Designing a minibinder against a tail fiber assembly protein

Let's begin with a tryptophan. It sits in a loop of our target, a tail fiber assembly protein, and offers a partner both a broad aromatic face and a hydrogen bond donor. Most of the site around it is helical.

Here is the target: MDNPETLLPKFFAFEDALMLEHVEGAIEITEQQYNEALAAKIAGRKAFVRDGELVIFSGIMRPIWNCEDGSTKEIDEQELIPEGWTDKERKTAFDRWMDGEWVTDISAKYIDEFNQVDNLRRSLYFAMVDQLASEANIKRLQGKEAEAIELERQAIAAREKIQLDHPWPVNPEA

And here is our starting minibinder, 74 residues long: SELSPSQQAAAEILKGSPKFQAMVLRFKRLADDNGLSTAEGAAIVERLKQQALAKLKAEFPDYDDEVFLWFLNQ

A model of the two together, with the target as the first chain:
Amino acid sequence: MDNPETLLPKFFAFEDALMLEHVEGAIEITEQQYNEALAAKIAGRKAFVRDGELVIFSGIMRPIWNCEDGSTKEIDEQELIPEGWTDKERKTAFDRWMDGEWVTDISAKYIDEFNQVDNLRRSLYFAMVDQLASEANIKRLQGKEAEAIELERQAIAAREKIQLDHPWPVNPEA
Amino acid sequence: SELSPSQQAAAEILKGSPKFQAMVLRFKRLADDNGLSTAEGAAIVERLKQQALAKLKAEFPDYDDEVFLWFLNQ
Repeated sequence: MDNPETLLPKFFAFEDALMLEHVEGAIEITEQQYNEALAAKIAGRKAFVRDGELVIFSGIMRPIWNCEDGSTKEIDEQELIPEGWTDKERKTAFDRWMDGEWVTDISAKYIDEFNQVDNLRRSLYFAMVDQLASEANIKRLQGKEAEAIELERQAIAAREKIQLDHPWPVNPEA
Repeated sequence: SELSPSQQAAAEILKGSPKFQAMVLRFKRLADDNGLSTAEGAAIVERLKQQALAKLKAEFPDYDDEVFLWFLNQ
């Protein structure tokens, strides 16, 4: 008499392979798990045994950050984070990985932000202010005082607008 | 930039000094506040620059004036 258990369908997984027969080292899985893992493989996603459990990559990606250089990449949410990487977001270029967390160098950030505003203001003064001020000086040398005053007013107004539109960063130590 | 290699090494050290950077940034803010694009504004900025240079020389006595001026002229 045949064993009635040999008539029941059984499903197995071994490493990255799906199987319908038991082999040494395989884990038994449900028909639903077998079908889901097969569908994942057909879609080009990974499905394999890890630590005695079937893992099926979801196709949903998440960012991770390199602890040494702060670079980022995406991995499947079921993928283990590689050594030297973290899922804690690096929020600024001035963040350094120290003792399991990102620590911002606040002084370096302030200096960089200040220099960005300084460079921008100087560029705008050259483009929008300095020519007016230079022209006003020429008019005054020619004895055209009313024209010189109007050009100076325009230069001052342009300069003040640039300063209003591009304020200095707040000094964290003030 | 016209800094020699030894002056460039000195500049790299000063870039890493928060105190030095704070003094340079204070000058840059004062120069912006007073720096109209006129002969009068240029003269005021030049006086502020010489005051900043004197303070930098007092606080960092082992560096060349050219290194300080490189930072102040940026």

That tryptophan is the target's W168, and the binder faces the site mainly with its second helix. Every structure and outcome here comes from computation, and none from laboratory measurement. Mutations are always in the binder, and each candidate is built on and compared with the best design so far, the baseline.

1. We start with S37L, in the loop after helix 2, where the serine hydrogen bonds to the target's D130. Predicted affinity increases, and S37L enters the baseline. Leucine gives up that bond and lies against the target's V129, A133, A155, I156 and R159, while binder D32 gains a salt bridge to R159 and a backbone hydrogen bond with Q163. Covering this largely nonpolar patch probably repays the lost bond.

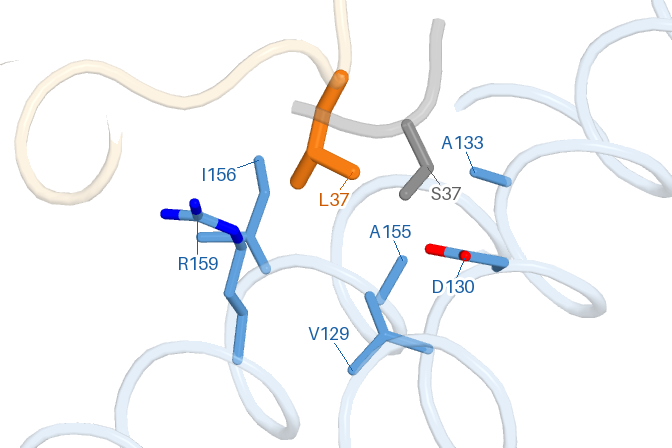
S37L is shown with the old side chain in gray, the new one in orange, and target residues V129, D130, A133, A155, I156 and R159 in blue. Dashes in these pictures mark polar contacts in a single prediction; the discussion ignores those that don't recur across predictions.

2. Next is L25K, in helix 2, where the leucine rests on the target's I111 and F114. This candidate is predicted to bind far more weakly. No reliable bound arrangement emerges, so we can only infer that a charged amine suits these hydrophobic neighbours poorly.

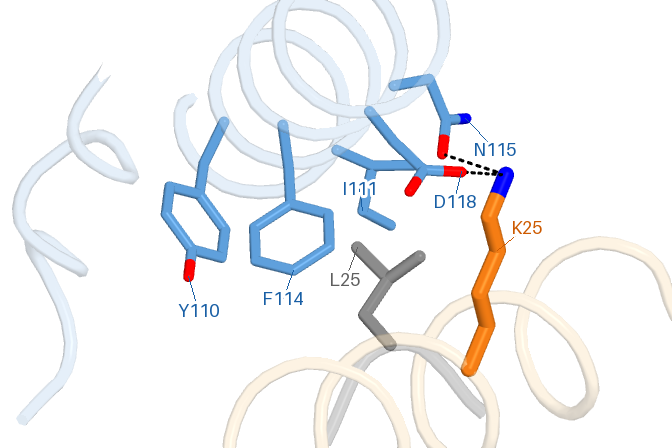
L25K appears beside target residues Y110, I111, F114, N115 and D118.

3. D32E lengthens an acid in helix 2. The aspartate forms salt bridges with the target's R121 and R159, hydrogen bonds to Y125 and Q163, and touches W168, with the like-charged D118 nearby. The modelled interaction gets much weaker. The binder's placement becomes uncertain, but one extra methylene plausibly pushes the carboxylate out of register with its partners.

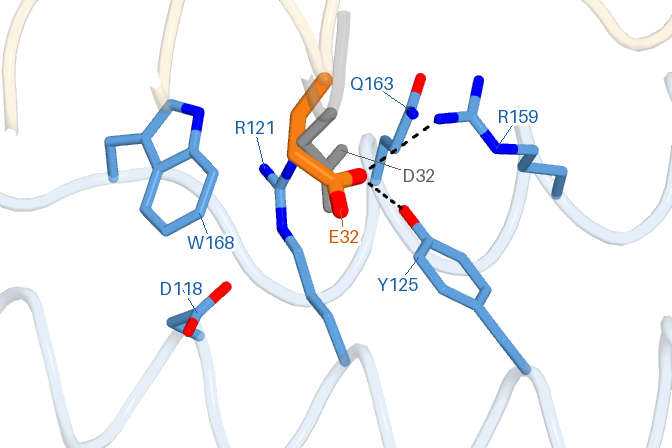
D32E is drawn among target residues D118, R121, Y125, R159, Q163 and W168.

4. D32M puts a flexible, uncharged chain in place of that same aspartate between the target's arginines. Predicted affinity decreases sharply, leaving no dependable complex to inspect. Methionine cannot form salt bridges, which is a likely cause.

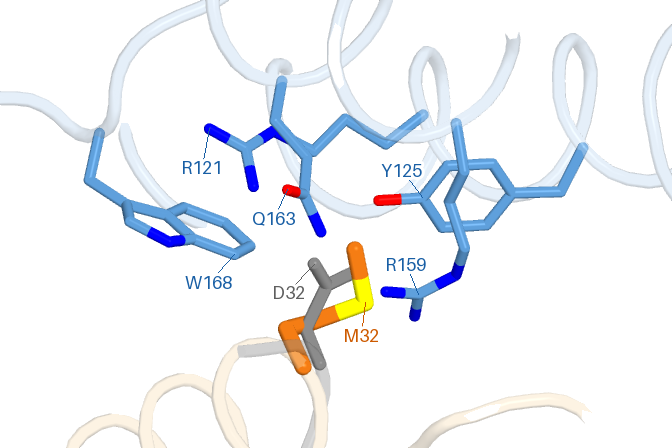
D32M is laid onto the earlier design's pose, near target residues R121, Y125, R159 and W168.

5. Now consider L25Y/D33F. L25 contacts the target's I111 and F114, while D33, also in helix 2, only grazes R121, R159, Q163 and W168. The pair is predicted to be severely damaging. Added ring bulk may crowd the interface, though without a trustworthy structure or separate mutations we cannot blame either one.

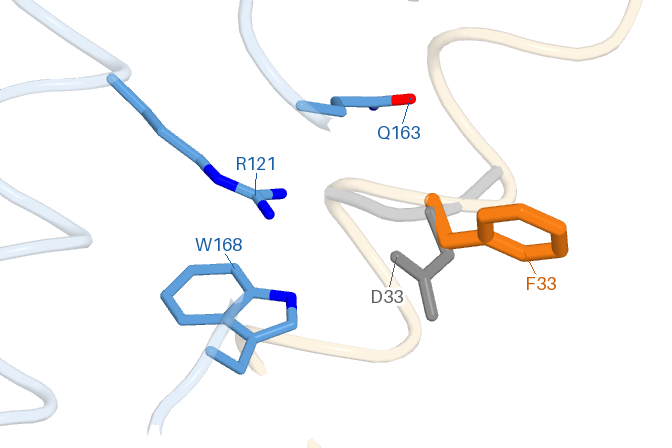
D33F is overlaid on the earlier design's pose with target residues R121, Q163 and W168.

6. P18N/A22I takes us to the early part of helix 2. The proline brushes the target's S107 and I111, and the alanine has no consistent contact. This candidate is predicted to bind more tightly, so both mutations join the baseline. N18 now sits against S107 and I111, and I22 against the target's Y110 and I111. Broader packing probably helps, although the two contributions are not separated.

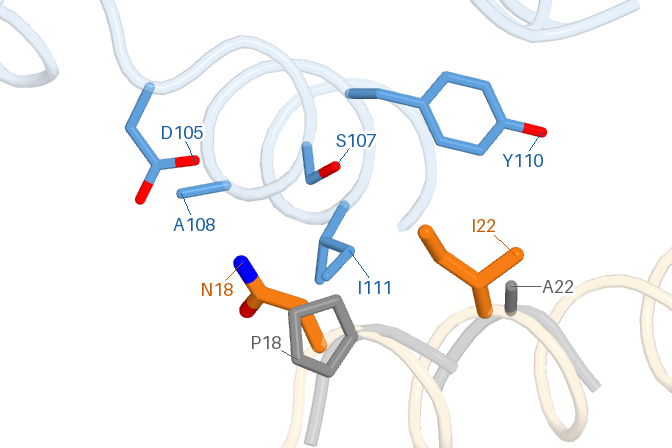
P18N/A22I faces target residues D105, S107, A108, Y110 and I111.

7. L25Y/K28D changes two helix 2 residues that lean on the target's F114, with L25 also touching I111. We see a large decrease in predicted affinity, and the binder finds no convincing position. Tyrosine may fit poorly, and a short acid may cover F114 less well than lysine's long stem.

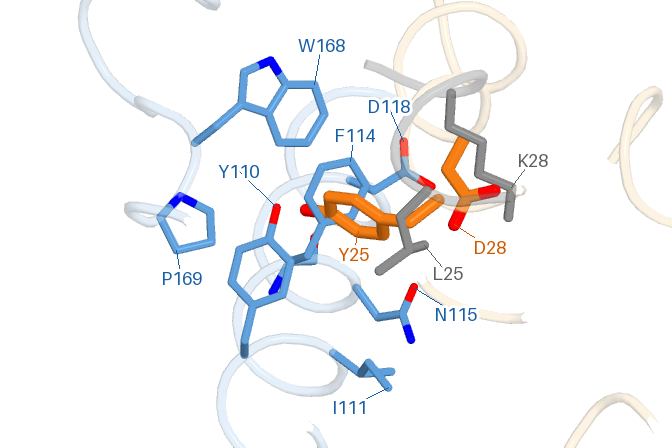
L25Y/K28D is placed on the earlier design's pose, with target residues including I111, F114 and D118.

8. With L25R/D32Y we replace both the leucine on the target's I111 and F114 and the aspartate bridging its R121 and R159. Binding is predicted to be far weaker. The new contacts are uncertain, but charging a hydrophobic contact and removing a paired charge could each be costly.

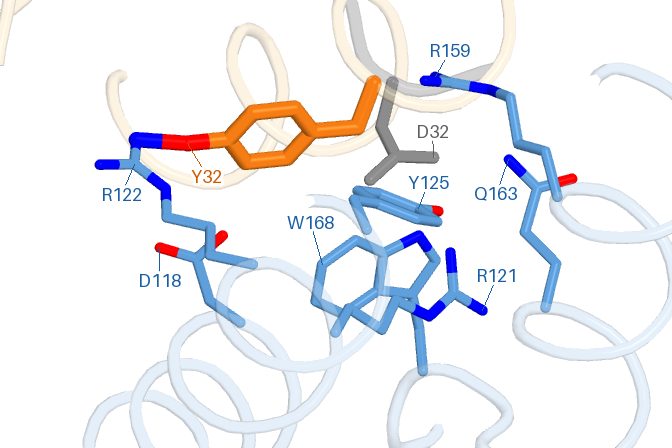
D32Y is shown with target residues including R121, Y125, R159 and W168.

9. N18Q/D32N lengthens the amide touching the target's S107 and I111, and turns the arginine-bridging aspartate into an amide. The modelled interaction weakens greatly. Q18 still touches I111 and hydrogen bonds to the target's D105. N32 stays against the target's Y125 and W168 and hydrogen bonds to D118, but both salt bridges vanish. That loss seems the likeliest cause, even though binder D33 picks up R121 and W168. A cost from N18Q remains possible.

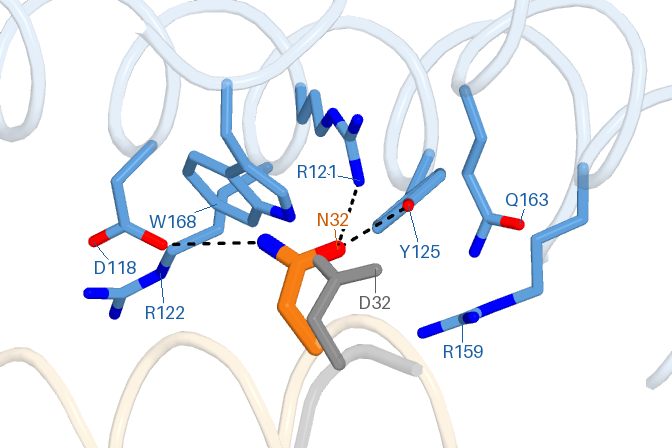
D32N sits among target residues including D118, R121, Y125, R159 and W168.

10. What about D32F, which offers a ring where the aspartate meets the target's Y125, W168 and two arginines? It is predicted to be highly damaging, and no credible complex results. Presumably aromatic packing cannot replace a compact charged group here.

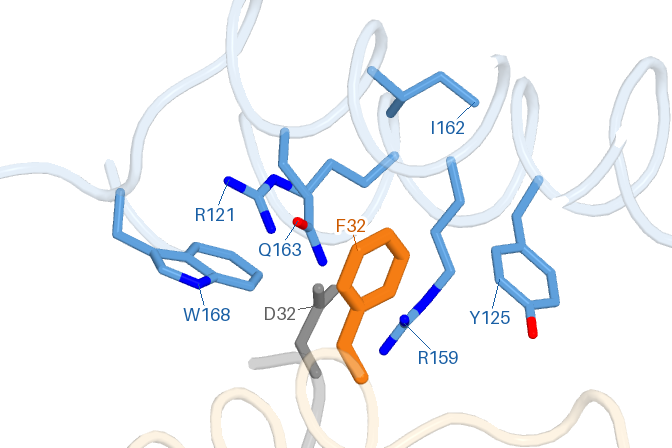
D32F is drawn with target residues R121, Y125, R159, I162, Q163 and W168.

11. L25D/Q74A alters the leucine on the target's I111 and F114, plus the binder's last residue, which lightly contacts the target's R122. Predicted affinity falls steeply, with no well-defined binding mode. I suspect the carboxylate facing hydrophobic side chains, although Q74A is not tested alone.

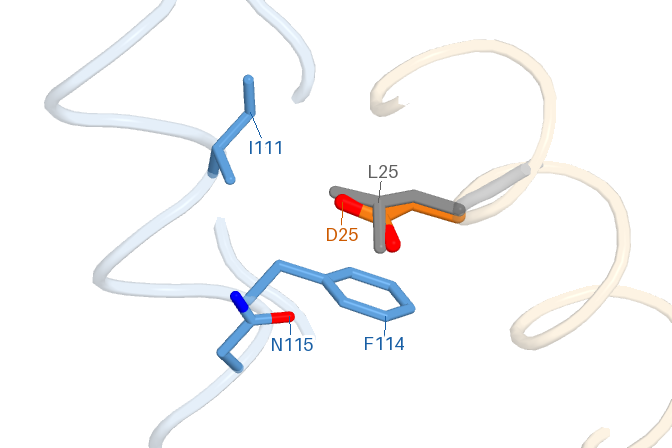
L25D appears next to target residues I111, F114 and N115.

12. In R29G/D33Q, the helix 2 arginine lies across the target's F114 and W168, and the aspartate skims R121 and W168. This candidate is predicted to bind much more weakly. Its geometry is unresolved, but glycine removes side-chain packing and may loosen the helix. Losing the charge at 33 could also matter.

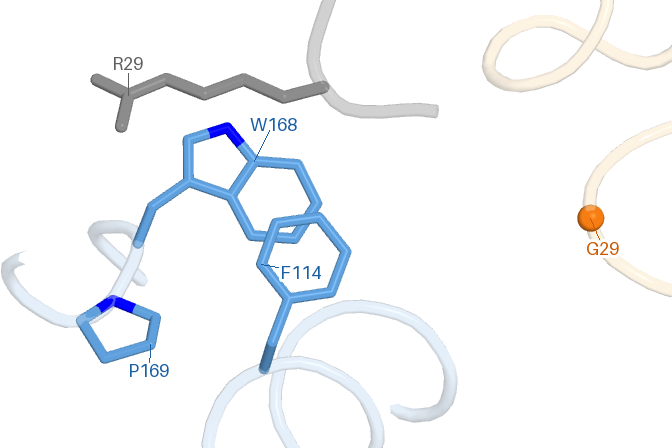
R29G is superimposed on the earlier design's pose, by target residues F114, W168 and P169.

13. L25W/D32E enlarges both the leucine contacting the target's I111 and F114 and the acid between its R121 and R159. The modelled interaction is far weaker, and the binder cannot be placed reliably. D32E was already strongly unfavorable alone, so we learn little about tryptophan at 25.

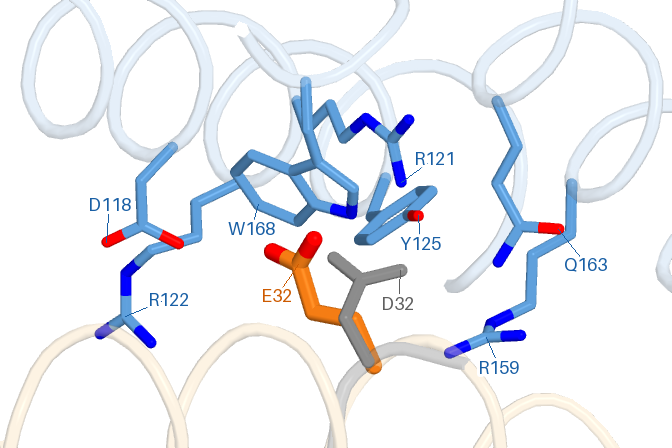
D32E is set on the earlier design's pose, with target residues including R121, Y125, R159 and Q163.

14. R29Q swaps the arginine on the target's F114 and W168 for a neutral amide. It is predicted to be tolerated, with about the same affinity, and the baseline keeps R29. Glutamine touches both rings, suggesting that packing matters more than charge here. Elsewhere, binder D33 engages the target's R121 and W168, while D32 loses a hydrogen bond to Q163 and its closeness to D118, and L37 loses V129.

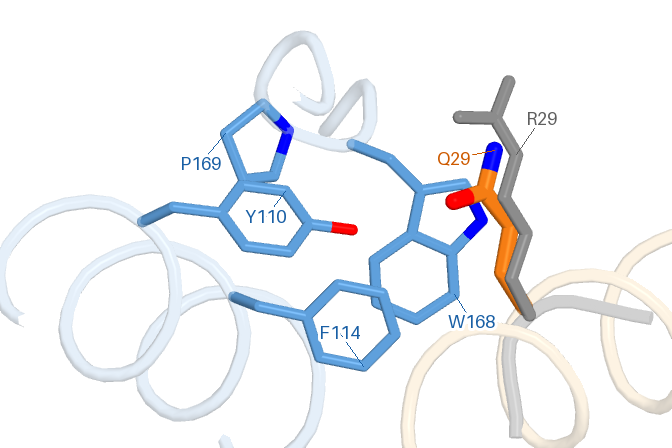
R29Q is shown against target residues Y110, F114, W168 and P169.

15. K28V puts a short, branched residue where lysine rests on the target's F114. Predicted affinity is essentially unchanged, so K28 stays. Valine also reaches F114, which suggests that a hydrocarbon contact is enough.

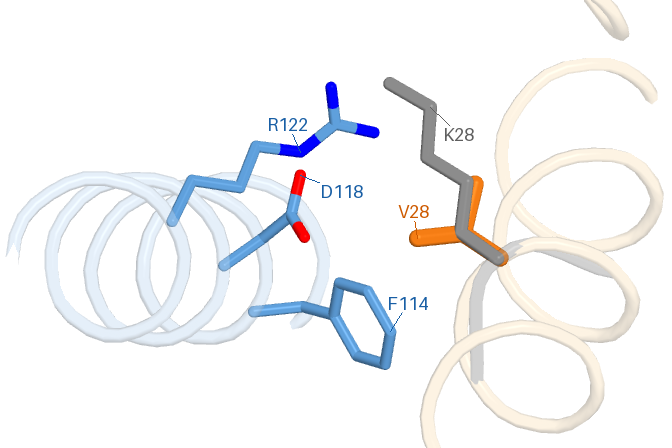
K28V is drawn near target residues F114, D118 and R122.

16. R26E/L36G changes a residue in helix 2 and another in the following loop, neither in steady contact with the target. Predicted affinity increases, and both are carried forward. E26 just grazes the target's N171, and G36 its R159. Binder D33 gains a salt bridge to R121 and a hydrogen bond to W168, while D32 loses one to Q163. Similar shifts accompany R29Q without benefit, so the contacts don't fully explain this gain.

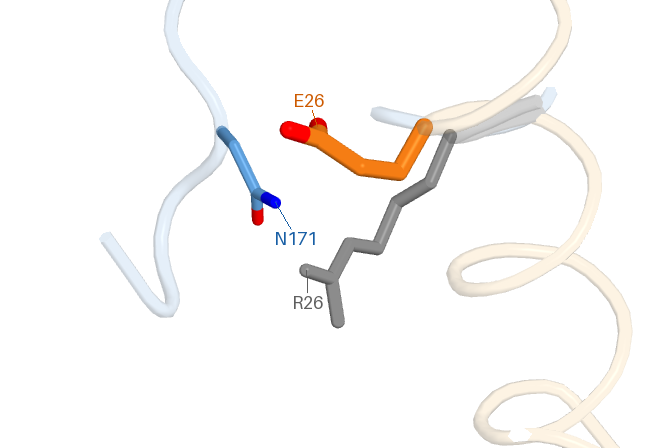
R26E appears with the target's N171.

The best design overall carries P18N/A22I/R26E/L36G/S37L. It is predicted to bind far more tightly than the start, through a confidently modelled interface.

Its sequence is: SELSPSQQAAAEILKGSNKFQIMVLEFKRLADDNGGLTAEGAAIVERLKQQALAKLKAEFPDYDDEVFLWFLNQ

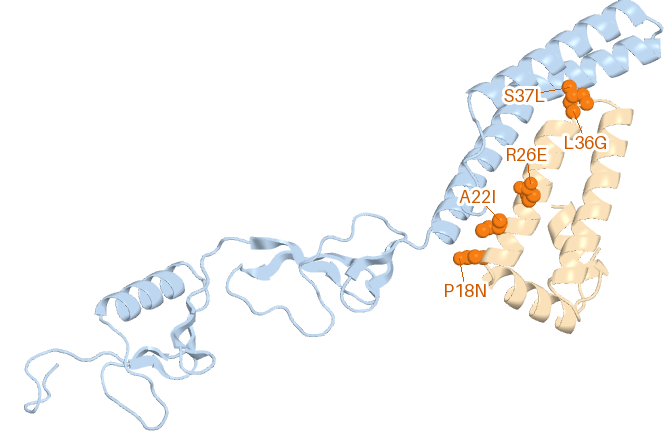
The whole final complex shows the target in pale blue and the binder in pale orange, with side chains that differ from the start as orange spheres.

So what does this target want? The predictions favor aspartate at binder position 32, pairing with the target's R121 and R159 beside Y125 and W168, with a second aspartate at 33 in support. They favor leucine at 25 on the target's I111 and F114, and leucine at 37 on the patch around V129, A155 and I156. Asparagine at 18 with isoleucine at 22 extends the packing around the target's I111, and glutamate at 26 with glycine at 36 helps for less clear reasons.

Binder positions 28 and 29 appear to need side chains that reach the target's aromatic rings, but neither needs its positive charge. The predictions argue against lengthening or neutralizing D32 and against putting charge at 25. They also caution against aromatics at 25 or 33, aspartate at 28 and glycine at 29, though that evidence comes only from paired mutations.